Editing a minibinder for a Mucilaginibacter protein

The target was a glycosyltransferase subfamily 4-like N-terminal domain-containing protein from Mucilaginibacter.

Target sequence: MNKILIVSNLLRIGGAEKLLYEVVGFARANNLEPVILILDSYDREHYDPIYEQMNVKVVRTRISLIKNFRSPMQMLQSVIWIIRLRYFARKLYKSIHVIGLYNLDKVYHGINHNRRFFWNVNNAIQFVDRKFPYSAEYFGNGNDTIVCINKYQATEMQSQYGLDLLKAKITVFKLFLGGHDTN

Starting binder: MDDDDDDDEQLKKEIKKLIKIVEAMIARVKILIAATDNSGEPDPKKNKKYTEMLEFLQEMYKILKEMLKDLD

In silico complex, binder last:
Amino acid sequence: MNKILIVSNLLRIGGAEKLLYEVVGFARANNLEPVILILDSYDREHYDPIYEQMNVKVVRTRISLIKNFRSPMQMLQSVIWIIRLRYFARKLYKSIHVIGLYNLDKVYHGINHNRRFFWNVNNAIQFVDRKFPYSAEYFGNGNDTIVCINKYQATEMQSQYGLDLLKAKITVFKLFLGGHDTN
Amino acid sequence: MDDDDDDDEQLKKEIKKLIKIVEAMIARVKILIAATDNSGEPDPKKNKKYTEMLEFLQEMYKILKEMLKDLD
Repeated sequence: MNKILIVSNLLRIGGAEKLLYEVVGFARANNLEPVILILDSYDREHYDPIYEQMNVKVVRTRISLIKNFRSPMQMLQSVIWIIRLRYFARKLYKSIHVIGLYNLDKVYHGINHNRRFFWNVNNAIQFVDRKFPYSAEYFGNGNDTIVCINKYQATEMQSQYGLDLLKAKITVFKLFLGGHDTN
Repeated sequence: MDDDDDDDEQLKKEIKKLIKIVEAMIARVKILIAATDNSGEPDPKKNKKYTEMLEFLQEMYKILKEMLKDLD
């Protein structure tokens, strides 16, 4: 069993998508087979042909989550989305990786696994109150790991949530593109 | 394990229940479309609304059936 599931929003051009690409490269360099699950788009995007050429599997929910539904049809869509997510997460993966902590409210309860990695792509100052908006609940599982791309992110996570609330492991992990990326 | 029979069986149960709900909704929307088609007062906005609902429900049905087939 060498497969890992990597969950992200989109495959457009952006910082989160660049991090996803780096995580895929790292996984393959370590003889892991990444499978990418995309939550928020239905159609091919910038990175789809790149992953096809790399022979990396990309799957999509093909249903958008509606958080503030106002009709029975939207409620049905949300229920089916949750079922769809549970379906994709039922397979045995070595680990689950979620790109972006803004995906916590979408996947934390729907993707149950004892080796989950949540990749932080933001700094606290990017939010309205200059602190992370995530419930401390998401960080109370000692089997979970929060992956930060630099020490500053790790420090602000520890400062905001503290040792009493933050049971999840925090690690700093620098990723490099395979070779030079024309900085 | 995916052979954890309780989790897979619970998921199959929920999918089957949703399929029945979607089938019932499809049947009702088809009746509404037929009623608007046979009406002496055509309502293109209402017909378009029901047609879009039907297309959505048919896509949800397809997704549910595909998952159930894979789980069987």

Nothing was tested at the bench, so every structure and effect on binding here is a prediction.

The first mutant combined D7E and I26K, in the binder's first helix, where neither old residue had a steady target contact. With these edits in place, predicted binding was stronger, and this became the working design. E7 formed a salt bridge with target R86, perhaps through its longer reach, and binder M25 picked up target M73. K26 made no lasting contact.

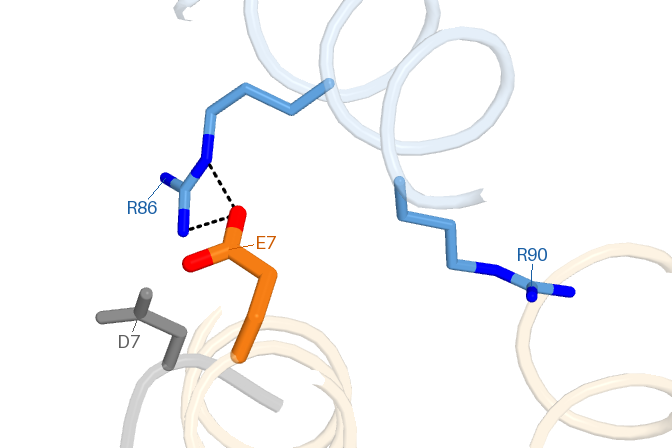
D7E near target R86 and R90, with the old side chain gray, the new one orange and target residues blue. These views use one predicted model apiece and draw its polar contacts as dashes; the text follows the consensus of the predictions, so the two can differ.

Next came M25L in the first helix, with M53D and L57A in the second. All three old residues touched target M73, with M25 also reaching L76 and M53 reaching F69. Binding was presumably enhanced, and the edits were kept. L25 and D53 stayed against M73 while A57 let go. Elsewhere, binder L71 gained target Y87, but contacts with target I66, L76 and I80 were lost, leaving the improvement without an obvious explanation.

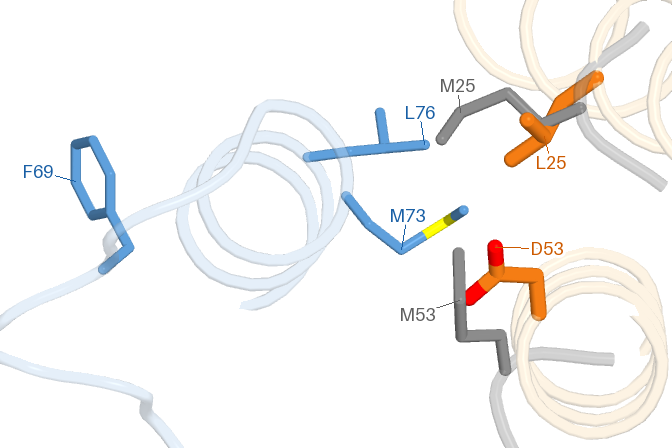
M25L and M53D with target F69, M73 and L76.

D8W, F56Y and I63Q followed. D8 grazed target R90, F56 lay against target M73 and Q77, and the binder's I63 met the target's I63 and R84. Modelled binding was badly impaired, with no reliable placement of the binder, and the mutant was dropped. Added bulk or polar groups at greasy contacts could have been responsible.

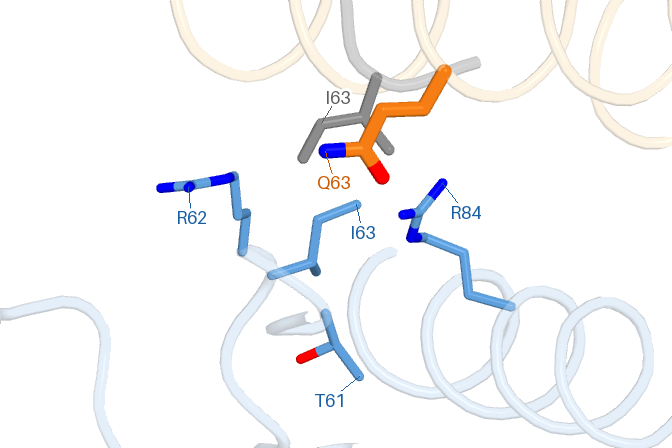
I63Q with target T61, R62, I63 and R84.

E7R, L18Q and M67W changed the salt bridge to target R86, a leucine on target V79 and I83, and a methionine on target R84 and Y87. Predicted binding was far weaker than for the working design, and no convincing complex emerged. Charge repulsion, lost hydrophobic contact and crowding were all plausible causes.

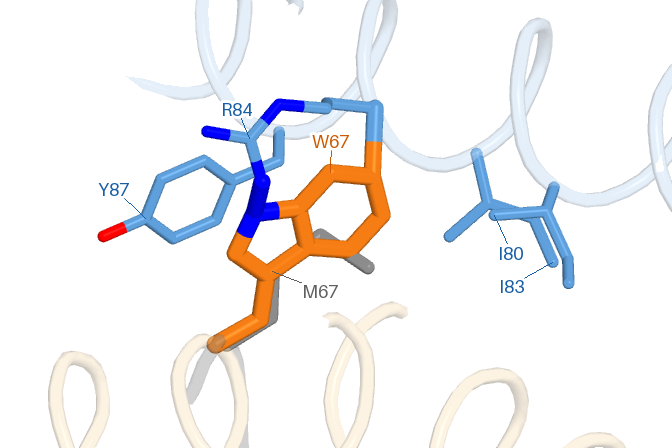
M67W with target I80, I83, R84 and Y87.

I63V alone shortened the binder side chain touching target I63 and R84. Binding was presumably reduced, so isoleucine stayed. Valine kept both partners, and binder L18 regained target I80, so the contacts did not account for the decline.

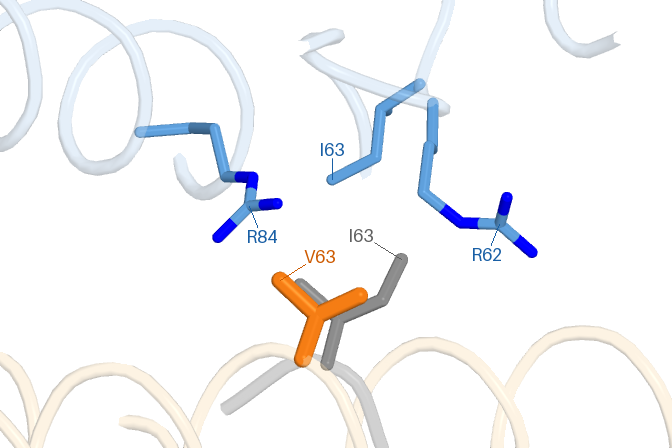
I63V with target R62, I63 and R84.

M67Y put an aromatic ring where the second helix met target R84 and Y87. Computed binding was severely impaired, and the binder's position became uncertain. This site probably suited a slim, flexible chain better than a rigid ring, and methionine was retained.

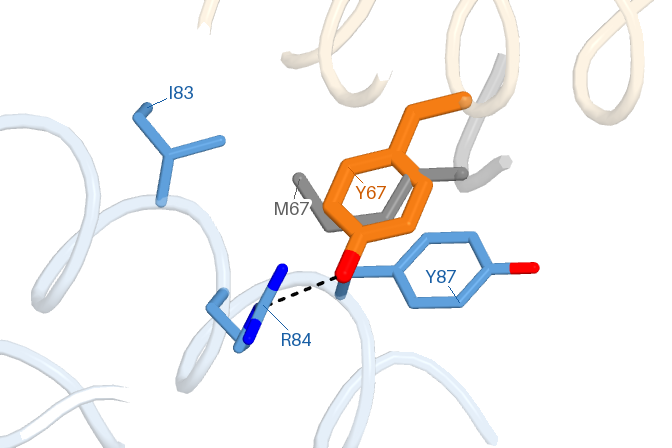
M67Y with target I83, R84 and Y87.

The next mutant carried V22W, E66P and L71A. V22 brushed target L76, E66 had no steady partner, and L71 rested on target Y87 and R90. Predicted binding was much weaker, with no trustworthy arrangement, and the edits were discarded. Proline may have disrupted the second helix, though the large tryptophan and the trimmed leucine were also suspects.

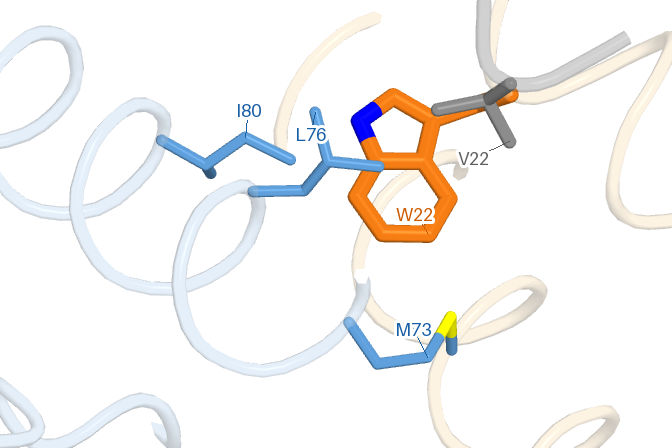
V22W with target M73, L76 and I80.

F56M replaced the ring lying against target M73 and Q77. With it applied, binding was presumably enhanced, and this became the working design. M56 kept both partners, while binder M60 gained target L76 and Q77. The flexible chain may have let the helix settle better, even though binder K62 came close to the like-charged target R62.

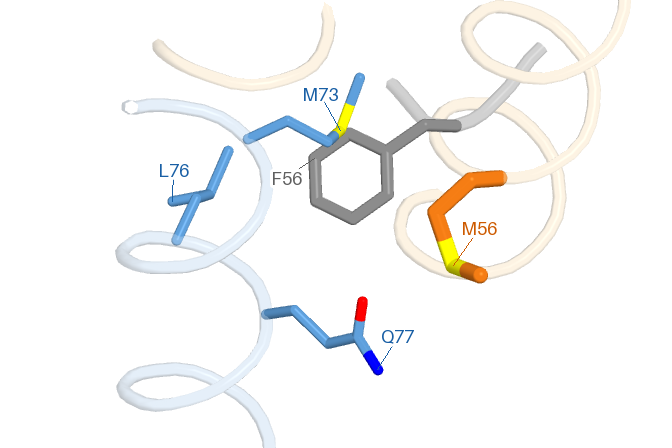
F56M with target M73, L76 and Q77.

K49F, E59N and M60L all fell in the second helix. K49 had no steady contact, E59 formed a salt bridge with target R62, and M60 touched target L76, Q77 and I80. Modelled binding improved, and all three were carried forward. F49 lay against the target's loop at R70 and S71, N59 hydrogen-bonded to the backbone of R62, and L60 traded L76 for target I63.

Elsewhere, binder D53 gained a hydrogen bond to target S71 and binder L25 reached target P72 and L76, while binder L18 lost target V79. Broader coverage of the target's loops may have helped, but no single edit could be credited.

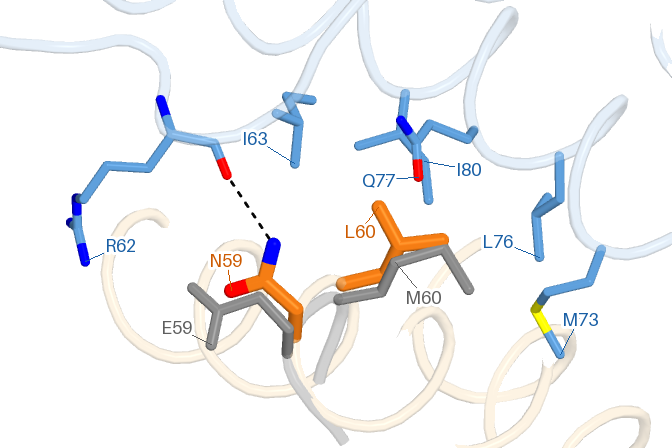
M60L and E59N with target R62, I63, M73, L76, Q77 and I80.

I31A and E41K, at binder positions with no steady target contact, were then combined with I63V, where isoleucine now touched target R84. Predicted binding was about the same, and the working design stood. V63 still met R84, and the other two stayed clear. Valine's earlier cost may have depended on its surroundings or been offset here.

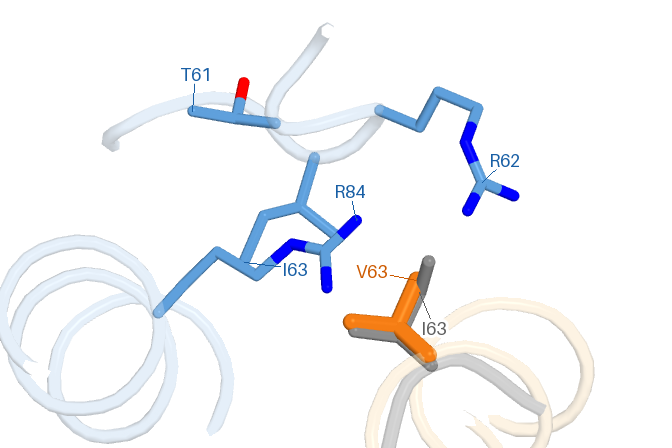
I63V with target T61, R62, I63 and R84.

D8A changed a first-helix aspartate that by now formed a salt bridge with target R90. Binding was presumably maintained, and the edit was not adopted. Alanine made no steady contact, suggesting that the bridge added little, perhaps because binder D70 also paired with R90.

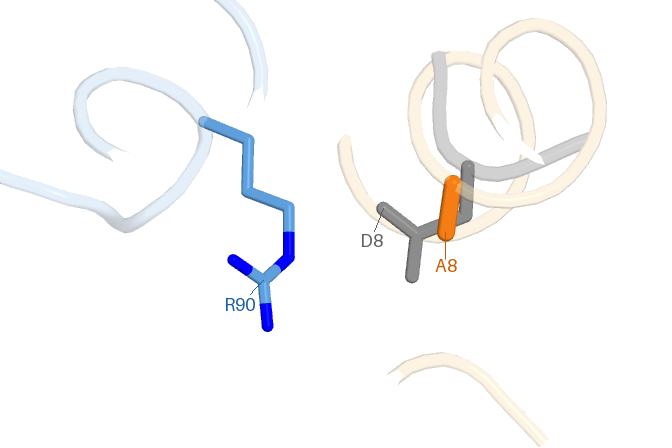
D8A with target R90.

F49Y, L64I and M67L altered the binder residues touching target R70 and S71, target I80, and target R84 and Y87, respectively. Computed binding was heavily impaired, leaving no dependable model of the complex. The edits were chemically mild, so side-chain shape may have mattered at 64 or 67, though the new hydroxyl at 49 could not be excluded.

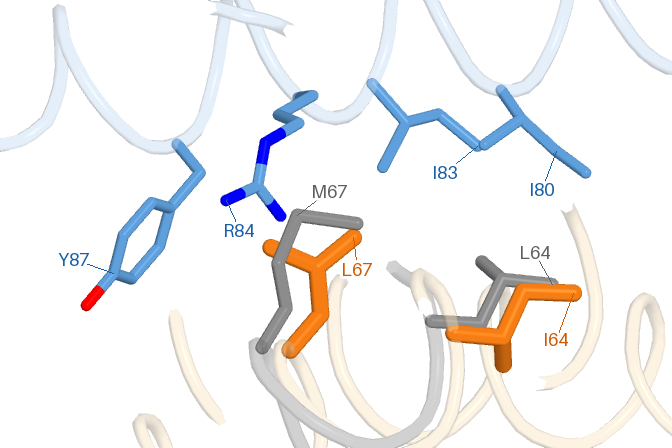
M67L and L64I with target I80, I83, R84 and Y87.

L64H changed only the binder leucine resting on target I80. Predicted binding was far weaker, the binder could not be placed with confidence, and leucine stayed. A polar ring was probably a poor substitute for leucine's shape and greasiness against an isoleucine.

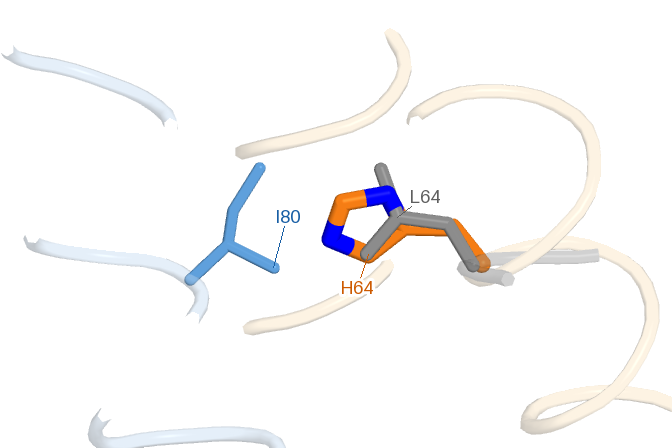
L64H with target I80.

M67P and D70F came next. M67 touched target R84 and Y87, while D70 lay against Y87, hydrogen-bonded to it and formed a salt bridge with target R90. Binding was presumably much reduced, and no credible complex remained. Proline tends to break helices and phenylalanine could make neither polar bond, so either might have sufficed.

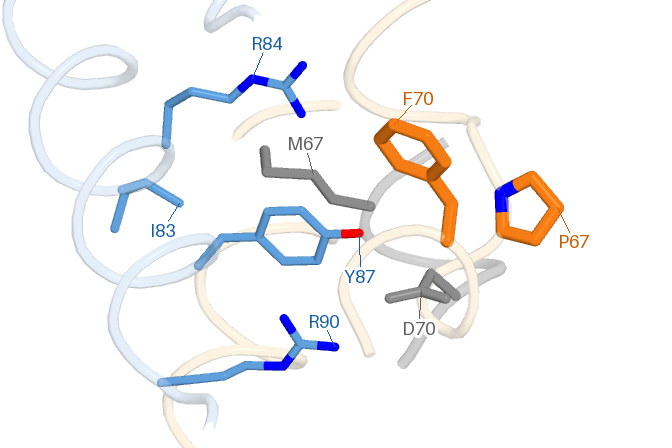
D70F and M67P, laid onto the earlier design's pose, with target I83, R84, Y87 and R90.

Another mutant joined D4E, M56I and I63V. D4 touched target L92, M56 spanned target I66, M73, Q74 and Q77, and binder I63 met target R84. Modelled binding was preserved, and the working design was unchanged. E4 only skimmed target R90, K91 and L92, I56 kept M73 and Q77, and V63 met target I63 and R84. The contacts given up may have been peripheral.

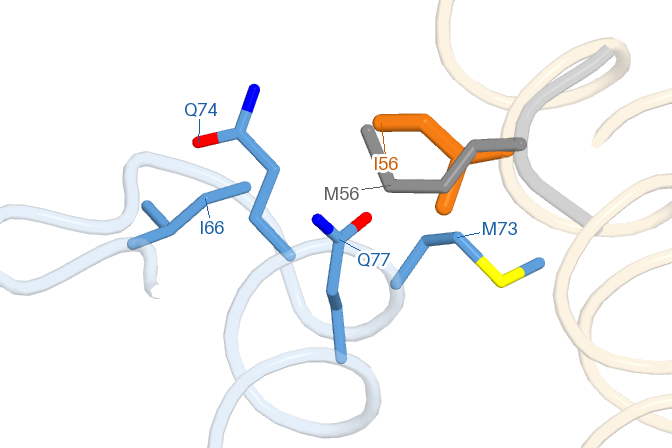
M56I with target I66, M73, Q74 and Q77.

D4E was also paired with Q10V, near the start of the first helix, where D4 touched target L92 and Q10 grazed target R86. Predicted binding was about the same, and neither edit was kept. E4 again skimmed R90, K91 and L92, and V10 only brushed R86, suggesting that both positions were marginal.

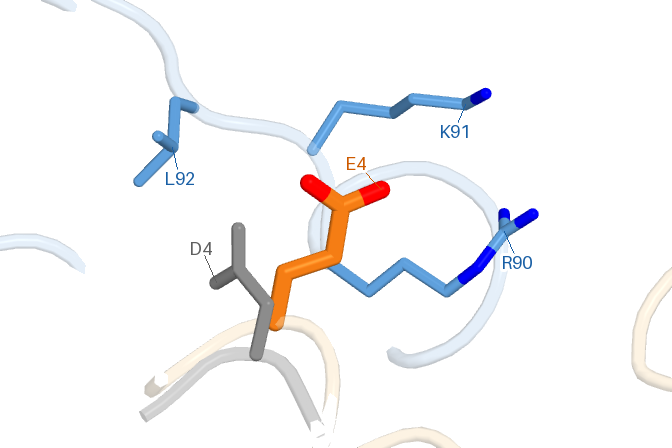
D4E with target R90, K91 and L92.

The best design overall carried D7E, I26K, M25L, M53D, L57A, F56M, K49F, E59N and M60L. It had a confidently modelled interface and far better predicted binding than the start.

Final binder: MDDDDDEDEQLKKEIKKLIKIVEALKARVKILIAATDNSGEPDPKKNKFYTEDLEMAQNLYKILKEMLKDLD

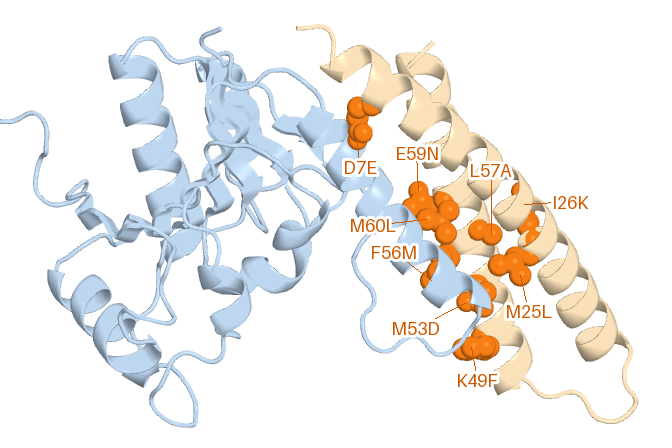
The whole final complex, with the target pale blue, the binder pale orange and side chains that differ from the start as orange spheres.

The predictions favored a binder that covered the target's helical stretch from M73 to Y87 with mostly aliphatic side chains. The clearest preferences were for binder L64 against target I80 and binder M67 against target R84 and Y87. Methionine beat phenylalanine at binder position 56, and isoleucine had some edge over valine at 63. Binder I15, L18, V22, L25 and L60 filled out this hydrophobic face.

Around it, the favored design set the acidic E7 and E14 against target R86, and D70 against target Y87 and R90. It reached the target's loops with F49 and the hydrogen-bonding D53 and N59, though none of these was tested alone. Binder positions 4, 8, 10, 31 and 41 looked tolerant. The predictions argued against histidine at 64 and tyrosine at 67 and, less directly, against other replacements at 67, prolines in the second helix and a positive charge facing target R86.